Target, a PH domain-containing protein from Spiruromorpha, possibly a single domain of it: MEPVHDGTVHVFQGRFFSKWKRFKGAIFEENMTGRARLEIYTSDSQLAALTPSKSILLGECVAIRIVHFRNTINNDNRIIQIQPRNAPVLLIAVENVEEWHYVLCKVAFPDQVISWLLGLFL

Starting design, a 72-residue minibinder: SVEELIKQIEKAAEKVPPEDKKSAVIYLNFIKKDLQKEAEKEKSEGKSTAKAEKDMEMLISGIEKIIAKLQN

The predicted pose of the binder on its target:
Amino acid sequence: MEPVHDGTVHVFQGRFFSKWKRFKGAIFEENMTGRARLEIYTSDSQLAALTPSKSILLGECVAIRIVHFRNTINNDNRIIQIQPRNAPVLLIAVENVEEWHYVLCKVAFPDQVISWLLGLFL
Amino acid sequence: SVEELIKQIEKAAEKVPPEDKKSAVIYLNFIKKDLQKEAEKEKSEGKSTAKAEKDMEMLISGIEKIIAKLQN
């Protein structure tokens, strides 16, 4: 099983520590062995062993948005907000915001690709 | 129809604020690349028809023209 996209993600570490922590992230499409998801790993060896620290079911997300949020890793205050239906929001910072956002939305909302793409341009 | 879809994307692209044009081009290039991959996959699997190939070529060409317009 191969991810459709992977790379470094920084995850915002909540209220009291207000800082970003570096992880490896991998996006998987839905198939016979698993549901569409974003997996978060602490290292390349954890990714290679497929032992994620956290897994977000993308099919259960209600929104995936680019938002402005200070304290980004790379002079780009744009980050990705991932909102699952029944779980806390995940805030991730990535090097290529448009690429990550495109792939996440394509995987999470496959029946709505044209609609959300048109909405982004407006 | 493919023509309608291209027109919808074009109308949306015309409304993109100047500060967002770079992002819009990036998204359209990802869409184009994915369409090219799908077209190649369908040909190699023997699943494509003449109409489907023509529709895909029209869609990709339309997206390329929209990208060029945004970069001017």

The site is mostly helical. The binder's second helix lies against target E98, E99, H101, Y102, K106, L117, L120 and F121, while its first helix meets target I114, F121 and L122. Nobody has measured binding here, and every structure and outcome is a computed prediction. Each candidate adds binder mutations to the incumbent, the best design so far.

## Candidate 1

Q: Good or bad for binding: A13V+D34Y?

A: Bad, with a large predicted loss and no reliable placement on the target. Binder A13 has no steady contact, but D34 hydrogen-bonds to target Y102 and forms a salt bridge with target K106. Tyrosine is bulkier and uncharged, which may explain the result.

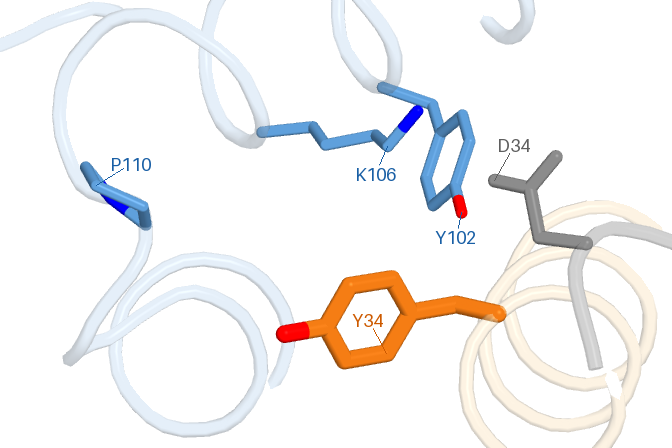
D34Y beside target Y102, K106 and P110, with the old side chain gray, the new one orange and target residues blue. Dashes in these pictures mark polar contacts in a single prediction; a bond that most other predictions lack is treated as absent in the text.

## Candidate 2

Q: Is K15Y+I26S harmful or helpful?

A: Very harmful, the prediction suggests, and the binding position becomes uncertain. Binder K15 rests on target L122, and I26 on target E98. A rigid ring may fit poorly, or serine may cover too little, but these effects cannot be separated.

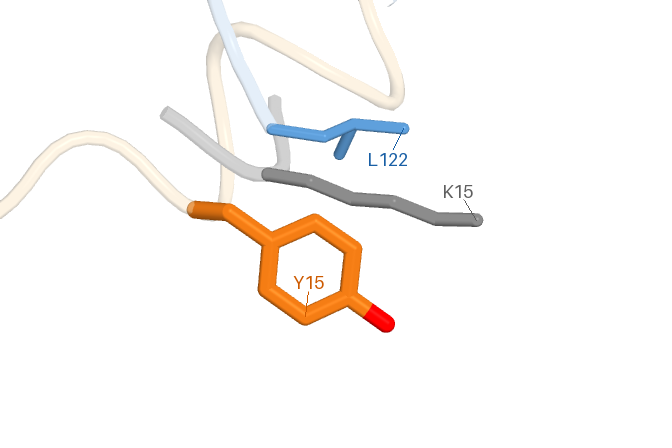
K15Y beside target L122.

## Candidate 3

Q: Say we engineer L5M+Y27F+F30L into the binder. Gain, loss, or no real change in binding?

A: No real change is predicted, so the incumbent stays. Binder M5 only grazes target I114, where leucine packed. F27 loses the hydrogen bond to target H101 but still meets target E98, Y102 and L120, and L30 keeps target E99 and Y102. Preserved packing seems to suffice.

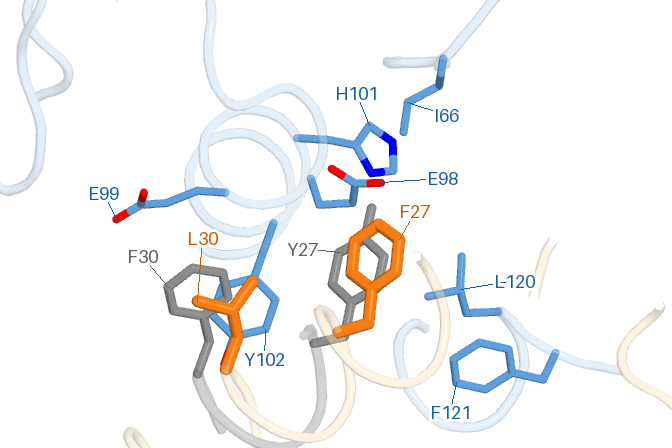
Y27F+F30L among target residues including E98, E99, H101 and Y102.

## Candidate 4

Q: Could you let me know whether I26F+D34S is likely to hurt the interaction?

A: Yes, it is predicted to hurt badly, leaving no trustworthy complex. Serine is short and cannot form binder D34's salt bridge with target K106. Phenylalanine might also crowd target E98, where binder I26 sits.

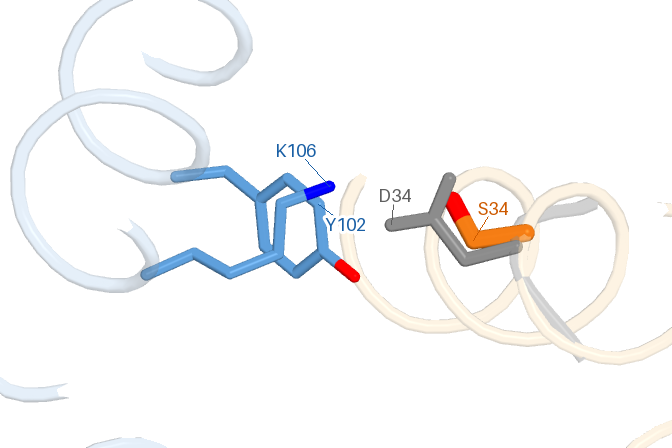
D34S laid onto the earlier design's pose, near target Y102 and K106.

## Candidate 5

Q: Is the binder worse than the incumbent after Q8E+G62A?

A: No, it is predicted to bind about the same, and the incumbent stays. Binder position 8 only brushes target L118 with either side chain. Position 62, on the third helix, has no steady contact before or after.

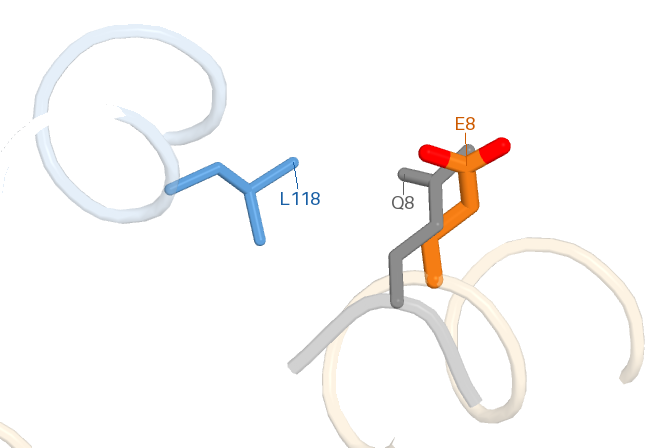
Q8E beside target L118.

## Candidate 6

Q: Is A12L+I31A worth synthesizing if my goal is tighter binding?

A: No, it is predicted to bind worse. Binder position 12 trades target F121 for L118 while keeping L122. At position 31, alanine hardly reaches target Y102 and L117, against which isoleucine packed, plausibly leaving a hydrophobic gap.

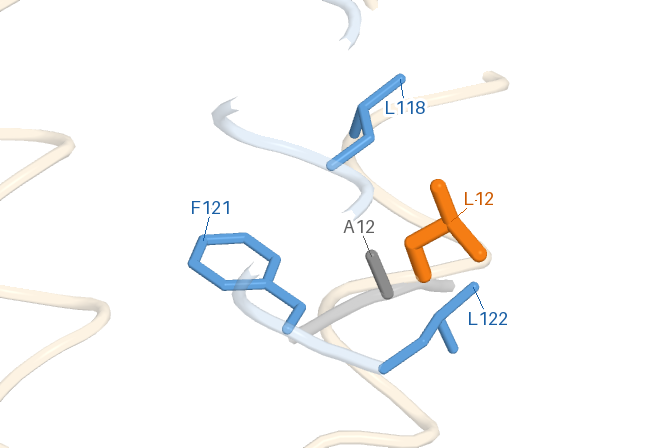
A12L beside target L118, F121 and L122.

## Candidate 7

Q: Good or bad for binding: L5F+K15L+Y27W?

A: Bad, by a wide predicted margin, with no dependable binding position. Binder L5 contacts target I114, K15 contacts target L122, and Y27 sits among target E98, H101, Y102 and L120. Tryptophan may be too large there, though any of the three could be responsible.

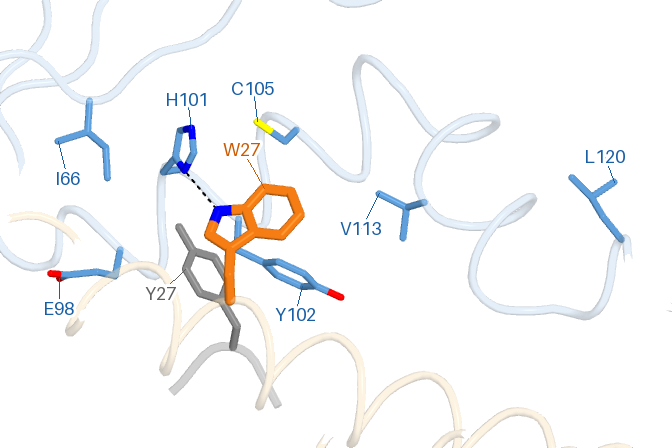
Y27W among target residues including E98, H101, Y102 and L120.

## Candidate 8

Q: Is I9V+L28I+D34N harmful or helpful?

A: Strongly harmful, according to the model, which cannot settle on a complex. Binder I9 skims target L118 and F121, and L28 lies against target F121. Asparagine keeps D34's size but drops its charge, again suggesting that the pairing with target K106 matters, though the other mutations may contribute.

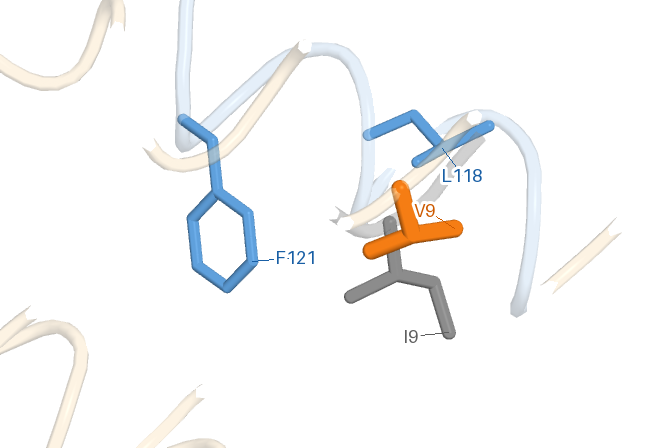
I9V laid onto the earlier design's pose, near target L118 and F121.

## Candidate 9

Q: Say we engineer Q8E+I31F+K47L into the binder. Gain, loss, or no real change?

A: A predicted gain, and all three mutations enter the incumbent. Binder I31 met target Y102 and L117, whereas F31 spreads across target V113, I114 and L117. Binder E8 and I9 now settle against target L118, and loop position 47 still has no steady contact. Q8E was part of neutral candidate 5, so the ring filling a hydrophobic patch is the likeliest explanation, though it is not isolated.

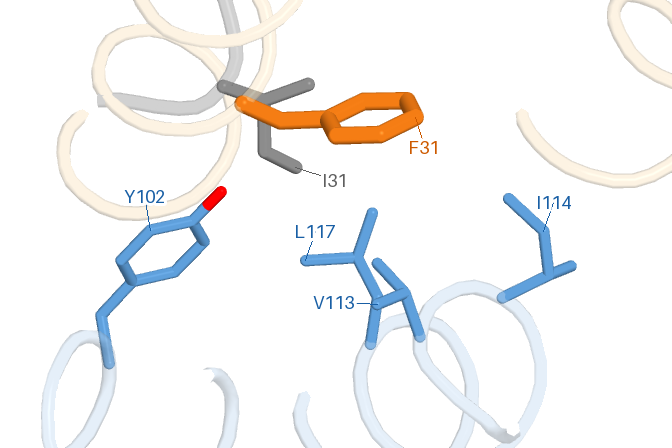
I31F beside target Y102, V113, I114 and L117.

## Candidate 10

Q: Is I26K+K65Q likely to hurt the interaction?

A: No, it is predicted to help, and both mutations carry forward. Like isoleucine, binder K26 lies against target E98, but it adds a salt bridge. Binder F30 also reaches target E98. Position 65 makes no steady contact either way, so the charge pairing is the probable cause.

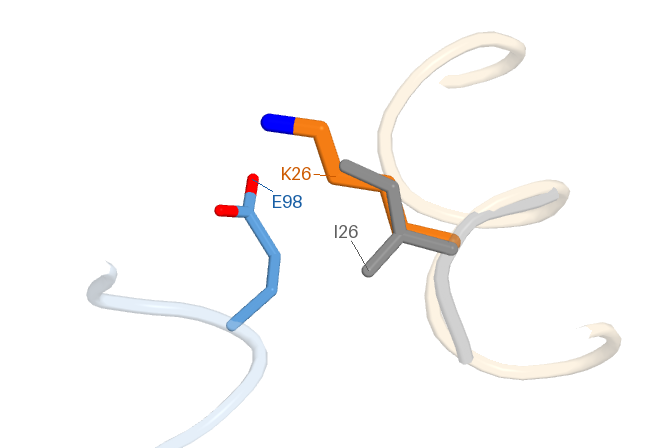
I26K beside target E98.

## Candidate 11

Q: Is the binder worse than the incumbent after A13K+D34Y?

A: Yes, it is predicted to bind far worse, with no credible placement. Binder A13 only grazes target F121, while D34 bonds to target Y102 and K106. Every candidate replacing this aspartate has fared badly, which points to its charge, although each carries other mutations.

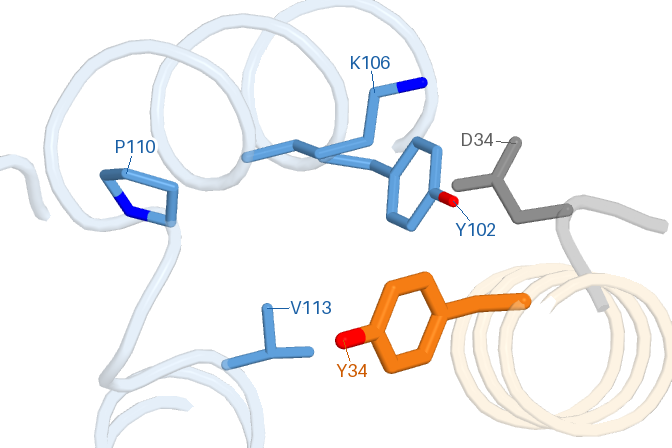
D34Y beside target Y102, K106, P110 and V113.

## Candidate 12

Q: Is D20S+L28S worth synthesizing for tighter binding?

A: No, it is expected to bind much worse. Binder position 20 has no steady contact with either residue, but S28 nearly loses target F121, which leucine covered. Packing also fades between binder S23 and target E98, and between binder D34 and target K106. Small, polar serine probably suits this greasy surface poorly.

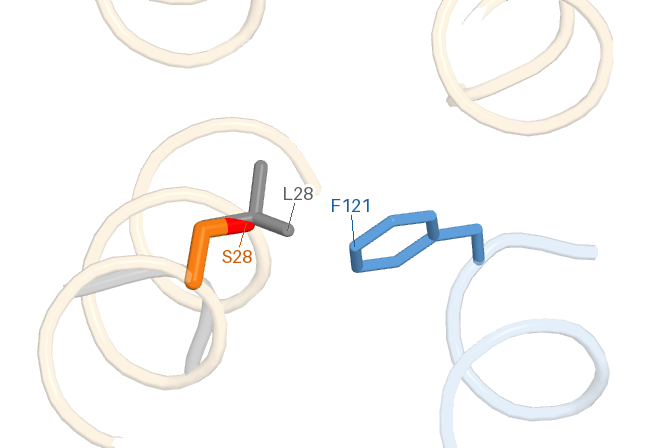
L28S beside target F121.

## Candidate 13

Q: Good or bad for binding: L28W+K69R?

A: Good, the model predicts, and both mutations join the incumbent. Binder position 28 moves from target F121 onto L117 and L118. Binder E8 and A12 gain packing on target L118, and D20 reaches target F121. Binder A12 leaves target F121, and D34 loses packing on target K106 but keeps the salt bridge. Position 69 has no steady contact, so tryptophan's broad nonpolar face probably drives the gain.

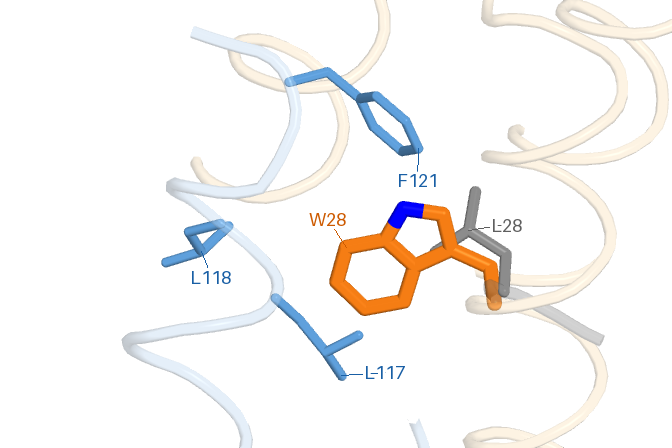
L28W beside target L117, L118 and F121.

## Candidate 14

Q: Is D20A+Y27D harmful or helpful?

A: Very harmful in the prediction, which yields no convincing complex. Binder D20 touches target F121. Binder Y27 by now nestles among target E98, H101, Y102, W116, L117, L120 and F121. Aspartate would probably underfill this largely hydrophobic pocket and put negative charge near target E98.

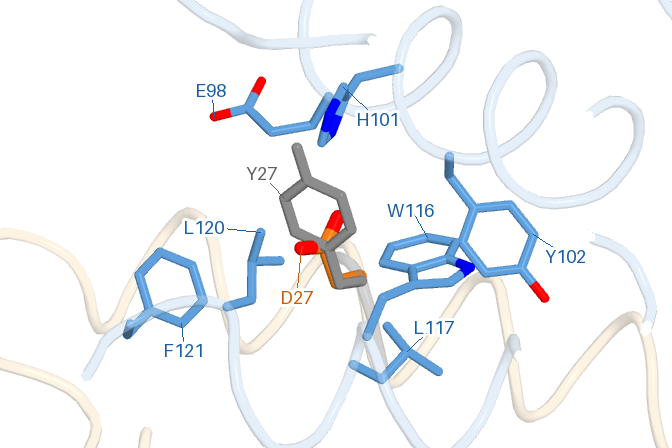
Y27D laid onto the earlier design's pose, among target residues including E98, H101, W116 and L120.

## Candidate 15

Q: Say we engineer F30G+F31W into the binder. Gain, loss, or no real change?

A: A large predicted loss, with the binder's position left unresolved. Binder F30 covers target E98, E99 and Y102, and F31 covers target Y102, V113, I114 and L117. Glycine removes a side chain and tends to destabilize helices, while tryptophan may overfill its space. Either could be the cause.

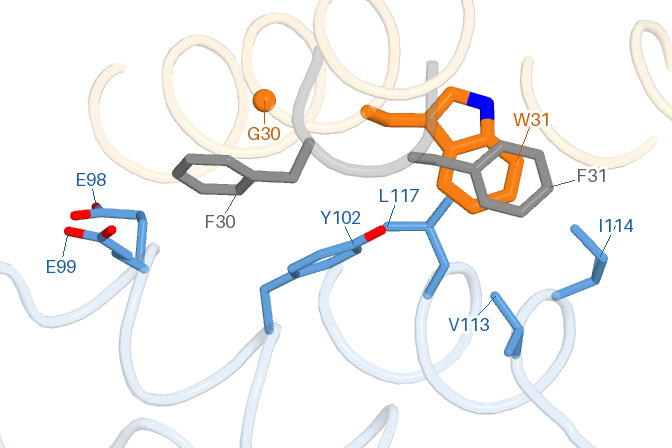
F30G+F31W among target residues including E99, Y102, V113 and L117.

## Candidate 16

Q: Could you tell me whether V16F+F31L is likely to hurt the interaction?

A: Yes, it is predicted to hurt considerably. Binder loop position 16 still meets target F121, but L31 keeps only target L117, losing Y102, V113 and I114. Binder E8 also leaves target L118, and S23 loses its hydrogen bond and packing with target E98. Leucine seems unable to span the patch as phenylalanine does, though V16F may share the blame.

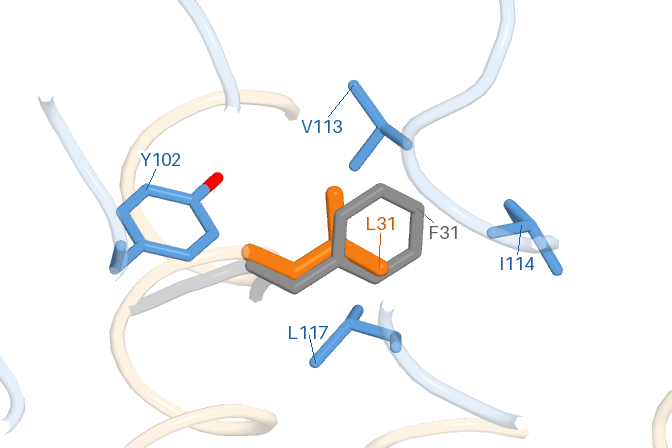
F31L beside target Y102, V113, I114 and L117.

## What the target wants

The best design is candidate 13, carrying Q8E+I26K+L28W+I31F+K47L+K65Q+K69R: SVEELIKEIEKAAEKVPPEDKKSAVKYWNFFKKDLQKEAEKEKSEGLSTAKAEKDMEMLISGIEQIIARLQN

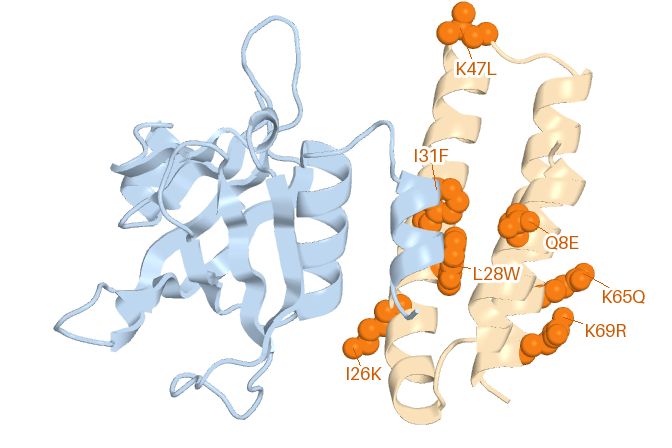
The final complex, with the target pale blue, the binder pale orange and side chains that differ from the start as orange spheres.

This design is predicted to bind far better than the start, with a confidently modelled interface carried mainly by its second helix. Because mutations came in groups, individual preferences remain inferences.

The predictions favor an aromatic center: binder F31 against target V113, I114 and L117, binder W28 against target L117 and L118, and tyrosine at binder 27 near target H101 and L120. Phenylalanine at 27 and leucine at 30 appear tolerated, at least in the starting design. Complementary charges flank this center, binder K26 with target E98 and binder D34 with target K106. The first helix adds packing on target I114, L118 and L122.

The predictions argue against replacing binder D34, putting small residues at 28, 30 or 31, or putting an acid at 27. Size must also fit each position, since tryptophan appears in a predicted gain at 28 but in large predicted losses at 27 and 31.